# Shaping a helical minibinder against RsfS

The starting design is a 94-residue minibinder that lays its second and third helices against the bacterial ribosomal silencing factor RsfS. Every structure and binding effect described here is computed, not measured.

Target sequence: MTSDELVKKIADLALDKKAKQITILNLKEIIDYADYFILMTGESSLQIKAISDHIEDELAKQGIKAYSKEGYDYLRWVLLDYVDVVVHIFNHETREFYGIERLYADAKMELITEEEL

Starting binder: MKKIRELLEELLNEIKGIKSAFVRLAASILKQALELVERIEKTGVSSEEDMERIKLYLENAIATLEVAEEVFDKEKVEKYLEKAEKIFEEFLNQ

Folding the sequences together gives this model.
Amino acid sequence: MTSDELVKKIADLALDKKAKQITILNLKEIIDYADYFILMTGESSLQIKAISDHIEDELAKQGIKAYSKEGYDYLRWVLLDYVDVVVHIFNHETREFYGIERLYADAKMELITEEEL
Amino acid sequence: MKKIRELLEELLNEIKGIKSAFVRLAASILKQALELVERIEKTGVSSEEDMERIKLYLENAIATLEVAEEVFDKEKVEKYLEKAEKIFEEFLNQ
């Protein structure tokens, strides 16, 4: 699975658990360490856990496992590191405080919106 | 700027290969600081905006390493954090 396909799959999985503010940063010509960051917001610790678990469980069914997972014990900022794609799952306050988008302002940004009708 | 560049290069080399998502993120931010420092060193020209961007990168790298210290390996990360803090102090004293 390419990084392009993987990041879109992760966006769909995040939508399944109603993650908010799903934002893809295309880093392919910006940094060497990853192709994409995908940022999202959970409205509670329980939702952050559900988003994280769903992404991991569904990708594992396809033989895709994270290189590392951190922040899961605290559920304020969870990183799922798939090497070429890094998943950031925040609560609202932590996302606002760290402002990751600002650090990568030169990246092409894609906002994933759920249009239900 | 030469001293800041050398310290950044040294820290990034020490972080290389660490299997921590938050350490890898911090390294990515430090590399952005390094690239801007290198550009300034080569051209001899900096703006107030450039200096504020380096400060932002260093502050966020330190904050990210503080998260890594809490969630990964305190003893390893504490060393990286101390070095990042030294770089920030050296930058502020220029």
């Amino acid at each position: 699975m390419t990084s392009d396909e993987l990041v879109k799959k992760i966006a769909d999985l995040a939508l399944d658990k109603k993650a908010k503010q799903i934002t893809i940063l295309n880093l392919k010509e910006i940094i060497d360490y990853a192709d994409y960051f995908i940022l999202m917001t959970g409205e509670s610790s329980l939702q952050i856990k559900a988003i994280s678990d769903h992404i991991e469980d569904e990708l594992a069914k396809q033989g895709i496992k994270a290189y590392s997972k951190e922040g899961y014990d605290y559920l304020r900022w969870v990183l799922l590191d798939y090497v070429d794609v890094v998943v950031h799952i925040f609560n609202h306050e932590t996302r606002e405080f760290y402002g990751i988008e600002r650090l990568y302002a030169d990246a092409k940004m894609e906002l994933i919106t759920e249009e239900e009708l | 700027m030469k001293k800041i560049r050398e310290l950044l290069e040294e820290l990034l080399n020490e972080i290389k290969g660490i299997k921590s998502a938050f350490v890898r993120l911090a390294a990515s931010i430090l590399k952005q600081a390094l690239e801007l420092v290198e550009r300034i060193e080569k051209t001899g020209v900096s703006s107030e905006e450039d200096m504020e961007r380096i400060k932002l990168y260093l502050e966020n790298a330190i904050a990210t390493l503080e998260v890594a210290e809490e969630v990964f390996d305190k003893e390893k990360v504490e060393k990286y954090l101390e070095k990042a803090e030294k770089i920030f102090e050296e930058f502020l004293n220029q």

Helix 2 begins against the target's β-strands. The binder's Ser20 and the backbones of Ala21 and Phe22 hydrogen-bond to target Glu70, while Phe22 and Leu25 cover a patch formed by target Phe37, Trp77, Leu79 and His88. Arg24 pairs with target Asp81, and Ser28 hydrogen-bonds to target Tyr104. Helix 3 runs past target Leu103, Tyr98 and Tyr74. Below, residues belong to the binder unless marked as the target's.

## Helix 2 and the target's strands

The binder carrying Lys19Val + Phe22Arg is predicted to bind far worse than the starting design, which is the first running best. Valine keeps the loop's contact with target Tyr67. Arginine forms a salt bridge with target Glu70 but gives up the phenyl ring's packing against target Trp77 and Leu79, probably a poor exchange on so nonpolar a surface.

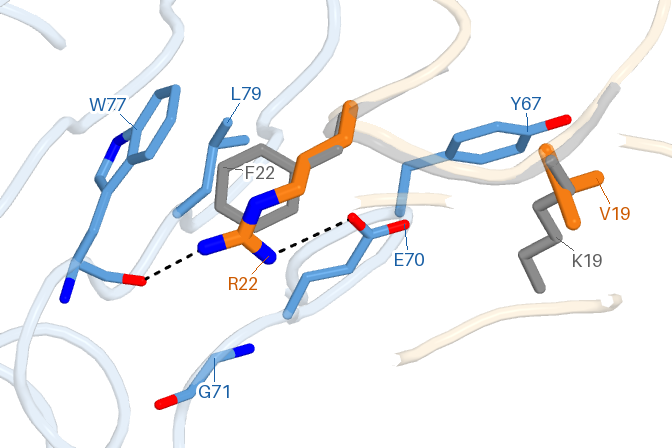
Phe22Arg + Lys19Val, with old side chains gray, new ones orange, and target residues including Tyr67, Glu70, Trp77 and Leu79 blue. Only one of the repeated predictions is pictured each time, with dashes for its possible hydrogen bonds; a bond that most other predictions lack is treated as absent in the text.

Next to the running best, the Phe22Thr + Val71Lys variant is expected to bind far worse. Threonine hydrogen-bonds to target Glu70 but no longer covers target Trp77 and Leu79, and Lys71 loses valine's contact with target Tyr74. Either loss of packing could be responsible.

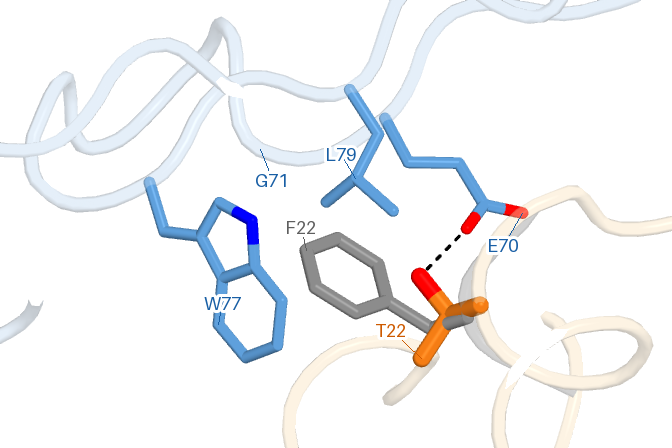
Phe22Thr beside target Glu70, Trp77 and Leu79.

The computed effect of Ile29Leu + Arg53Tyr on binding is negative. Leu29 reaches target Tyr104 as well as Leu103, while Tyr53, like the arginine before it, only grazes the target. Elsewhere, Leu25 leaves target His88 and Val71 leaves target Tyr74, which may outweigh the gain.

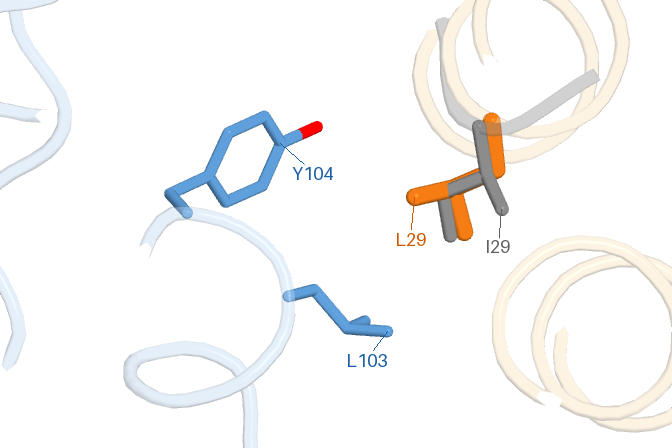
Ile29Leu beside target Leu103 and Tyr104.

## Helix 3 and the flanks of helix 2

After Arg24Lys + Tyr57Leu, the predicted affinity is higher, and both changes are carried forward. Lysine keeps the salt bridge to target Asp81 and the packing against target Tyr33, though not the hydrogen bond to that tyrosine's backbone. Leu57 largely withdraws from target Leu103.

Meanwhile Gln32 and Arg53 gain hydrogen bonds to the backbones of target Leu103 and Arg102, respectively, and Leu25 reaches target Tyr104. The smaller side chains may let the helices settle more favorably, although neither can be credited alone.

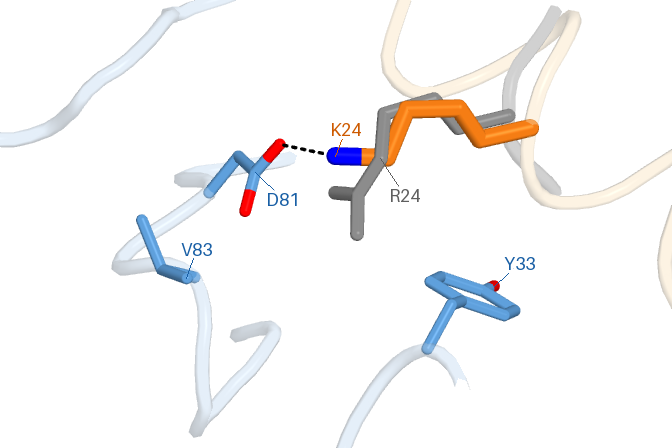
Arg24Lys beside target Tyr33 and Asp81.

Taken as a pair, Leu36Ile + Thr64Ile appears to favor binding in the prediction, and it joins the running best. Position 36 makes no lasting target contact with either residue. Thr64 only brushes target Tyr98, whereas isoleucine packs against target Tyr98 and Trp77, so a hydrocarbon plausibly suits these rings better than a hydroxyl does.

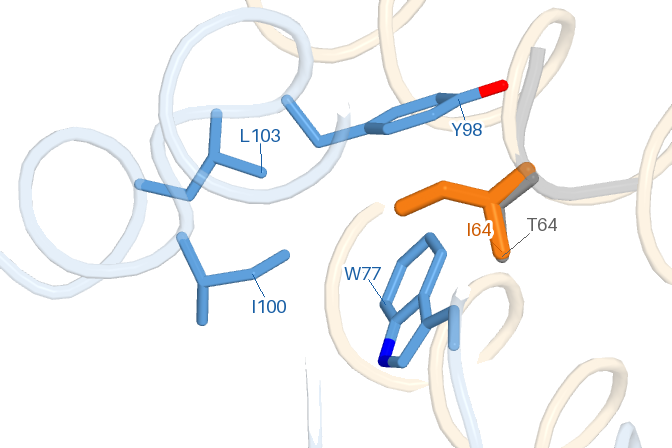
Thr64Ile beside target Trp77 and Tyr98.

The binder carrying Glu35Lys + Asn60Gly is predicted to outperform the running best, and replaces it. Unlike the glutamate, Lys35 engages the target, hydrogen-bonding to the backbone of target Ile30. Gly60 gives up most of asparagine's contact with target Leu103. Nearby, Ile29 also leaves that leucine, and Ala63 replaces Ile64 against target Tyr98. The benefit could come from the new bond, the repacking or both.

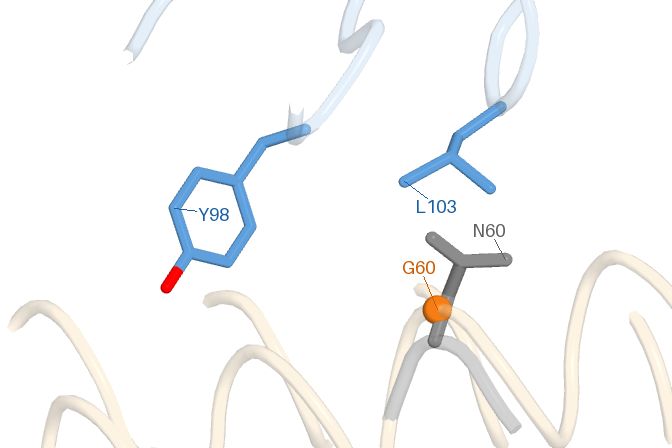
Asn60Gly beside target Tyr98 and Leu103.

## The contact face of helix 2

Compared with the running best, the Ile29Pro + Gln32Trp variant is modelled to bind far worse. Tryptophan adds packing against target Ile30 and Ile31 but forfeits glutamine's hydrogen bond to the backbone of target Leu103. Position 29 shifts from target Tyr104 to Leu103, and Ser28 loses its bond to target Tyr104. Proline lacks the amide hydrogen that a helix relies on, so it may distort this stretch.

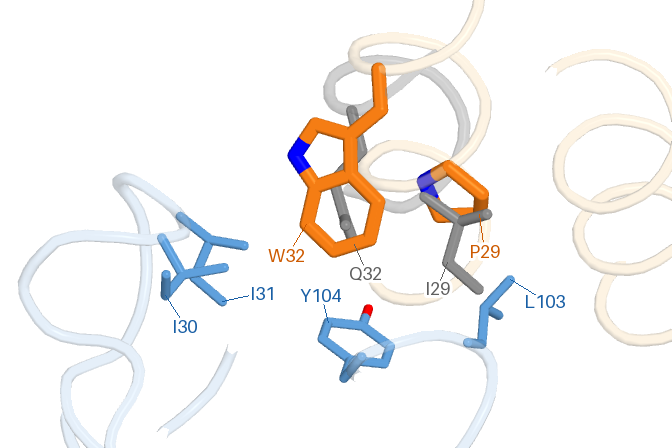
Ile29Pro + Gln32Trp beside target Ile30, Ile31, Leu103 and Tyr104.

Ala21Ser + Phe22Met has a negative predicted effect on binding. Serine adds hydrogen bonds to target Ser68 and Asp81, methionine keeps phenylalanine's partners, and Lys24 slips off target Tyr33. The new bonds may not repay the cost of shedding water, or a flexible chain may cover the patch less well than a ring.

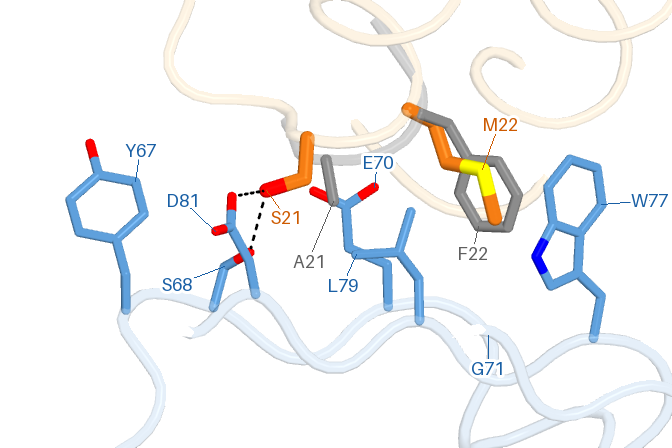
Ala21Ser + Phe22Met beside target Ser68, Glu70, Trp77, Leu79 and Asp81.

After Leu25Glu + Val71Gly, the computed affinity is much lower. Leucine touches target Phe37, Trp77, His88 and Tyr104, of which glutamate keeps only Phe37. Placing a charge among these rings is probably costly. Glycine also removes the contact with target Tyr74 and may loosen helix 3.

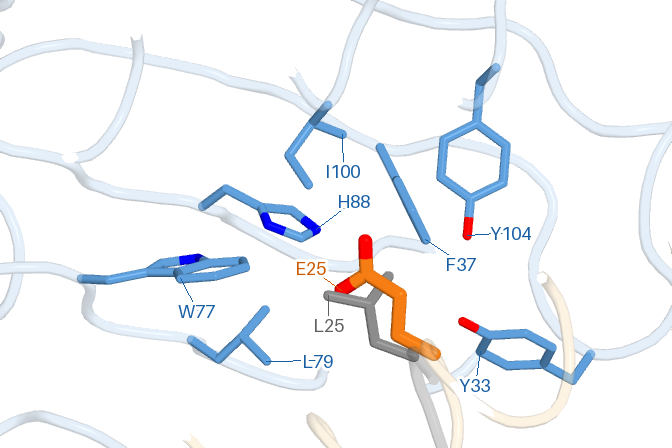
Leu25Glu among target Phe37, Trp77, His88 and Tyr104.

Taken together, Ser20Met + Ile29Val appears to disfavor binding in the model. Methionine cannot replace serine's hydrogen bond to target Glu70, a plausible cause. Valine still rests on target Tyr104, as isoleucine does, while Ile64 loses target Trp77.

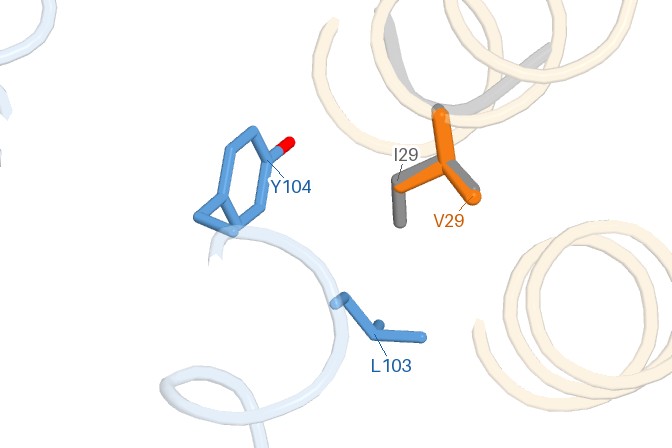
Ile29Val beside target Leu103 and Tyr104.

The binder carrying Leu25Lys + Gln32Met falls far short of the running best in predicted binding. No reliable bound arrangement emerges, so its contacts cannot be read. Lysine would put a charge into leucine's aromatic pocket, and methionine could not make glutamine's bond to the backbone of target Leu103, but these explanations remain inferences.

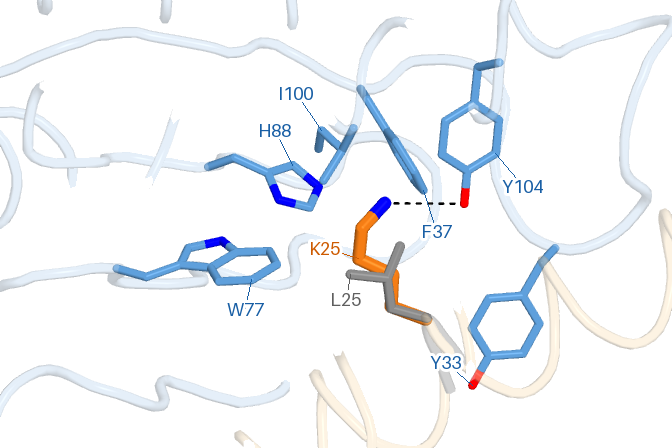
Leu25Lys with target Phe37, Trp77, His88 and Tyr104.

Next to the running best, the Ser28Ile + Val71Ile variant is expected to bind far worse. Ile28 keeps serine's packing against target Ile31 and Tyr33 and adds target Phe37 and Tyr104, but loses the hydrogen bond to the latter. Ile71 still meets target Tyr74. The lost bond or crowding at position 28 may outweigh the added packing.

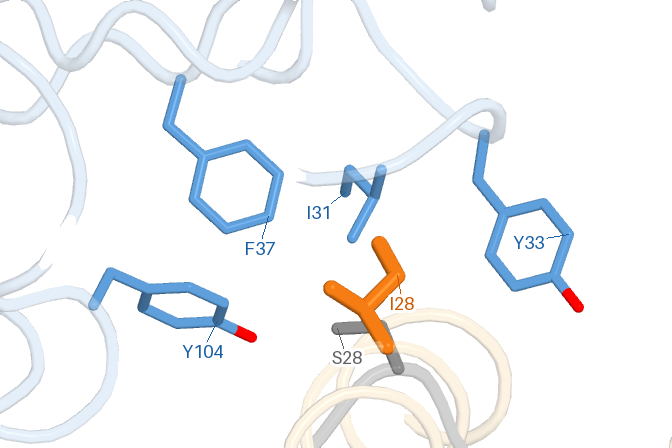
Ser28Ile among target Ile31, Tyr33, Phe37 and Tyr104.

The modelled effect of Ala21Lys + Val71Leu on binding is strongly negative. Lys21 forms a salt bridge with target Asp81 while Lys24 loses its own, and Leu71 preserves the contact with target Tyr74. The new lysine seems merely to displace an existing partner while adding bulk where alanine fits.

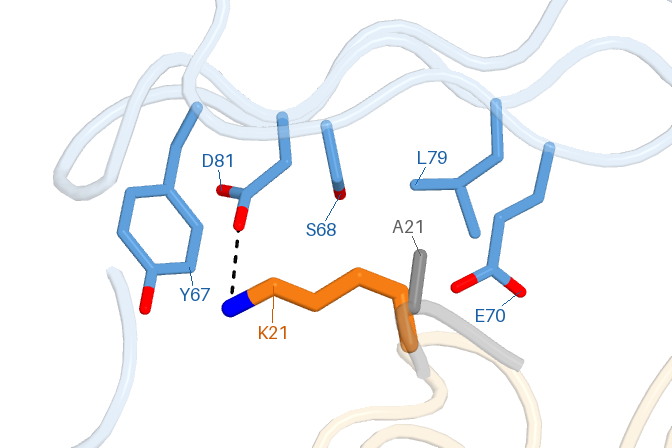
Ala21Lys beside target Glu70, Leu79 and Asp81.

## Around target Tyr104 and Asp81

After Arg53Ile + Gly60Leu, the predicted affinity is lower. Isoleucine loses arginine's hydrogen bonds to the backbones of target Arg102 and Leu103. Leu60 packs against target Leu103, but Leu25 loses target His88 and Tyr104, and Ser28 loses its hydrogen bond. Filling the space beside glycine may push helix 2 out of place, though the missing arginine could matter as much.

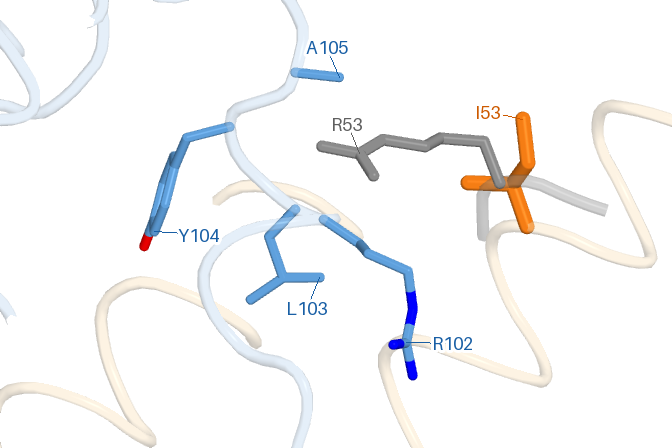
Arg53Ile beside target Arg102 and Leu103.

As a pair, Ser28Thr + Phe72Met is computed to disfavor binding strongly. Threonine keeps serine's packing and its bond to target Tyr104, and Met72 loses only a glancing contact with target Glu70. The contacts do not explain so large a drop.

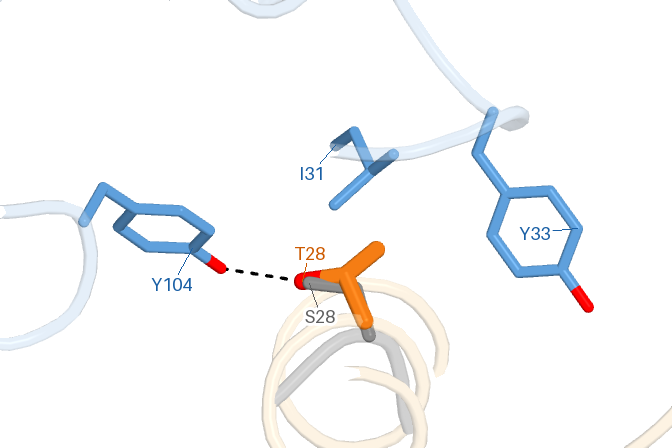
Ser28Thr beside target Ile31, Tyr33 and Tyr104.

The binder carrying Ala21Met + Leu25Ile is predicted to underperform the running best. Methionine extends to target Tyr33, Asp81 and Val86, while Ile25 gains target Leu79 but loses target Trp77, His88 and Tyr104. Phe22's backbone bond and Lys24's salt bridge also disappear, suggesting that shape matters here as well as hydrophobicity.

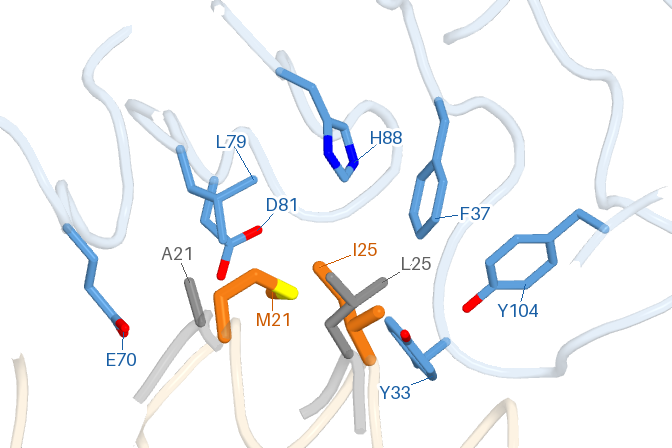
Ala21Met + Leu25Ile among target Tyr33, Phe37, Leu79, Asp81, His88 and Tyr104.

Compared with the running best, the Gln32Lys + Val67Ile variant is expected to bind about equally well, and it is not adopted. Lys32 stays on target Tyr104 and trades the bond to target Leu103 for a salt bridge with target Asp106, perhaps an even exchange. Ile67 keeps valine's contacts with target Trp77 and Tyr98.

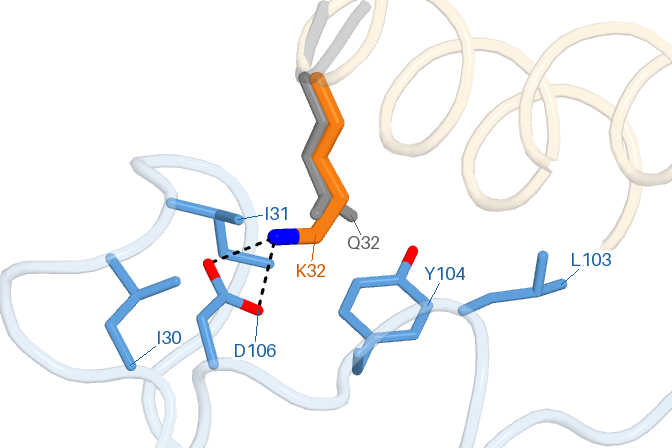
Gln32Lys beside target Leu103, Tyr104 and Asp106.

The predicted effect of Ala21Glu + Arg53Phe on binding is negative. Glutamate gains a hydrogen bond to target Ser68 but brings its charge close to that of target Asp81. Phenylalanine cannot donate arginine's hydrogen bonds to the target backbone. Repulsion and lost bonds may both contribute, despite a salt bridge gained between binder Glu70 and target Arg76.

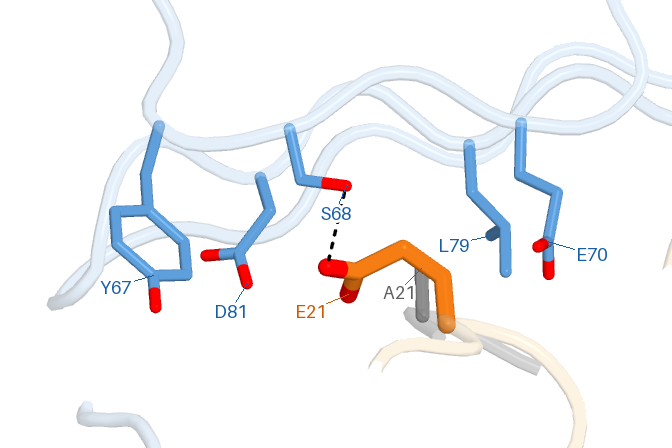
Ala21Glu beside target Ser68, Glu70, Leu79 and Asp81.

## The whole interface

The overall best design carries Arg24Lys + Glu35Lys + Leu36Ile + Tyr57Leu + Asn60Gly + Thr64Ile. It is predicted to bind far better than the starting design, and its interface is modelled with confidence.

Final binder: MKKIRELLEELLNEIKGIKSAFVKLAASILKQALKIVERIEKTGVSSEEDMERIKLLLEGAIAILEVAEEVFDKEKVEKYLEKAEKIFEEFLNQ

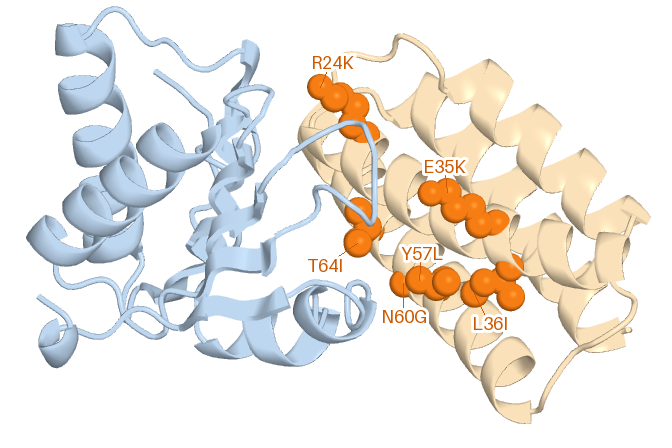
The final complex, with the target pale blue, the binder pale orange and the side chains that differ from the start as orange spheres.

Because the changes come in pairs, preferences at single positions are inferred. The predictions favor a nonpolar center, with Phe22 over target Trp77 and Leu79, and Leu25 among target Phe37, Trp77, His88 and Tyr104. They favor small neighbors, Ala21 and Ser28, and a hydrophobic strip of Ala63, Ile64, Val67 and Val71 along target Tyr98, Trp77 and Tyr74. Smaller residues at positions 57 and 60 accompany predicted gains.

Around this center, the predictions favor polar anchors: Ser20 to target Glu70, Lys24 to target Asp81, and hydrogen bonds from Gln32, Lys35 and Arg53 to the target backbone, with lysine apparently tolerated at position 32. They argue against charge at positions 21, 22 and 25, extra bulk at 21 and 28, proline within helix 2, and nonpolar replacements for Ser20 and Arg53.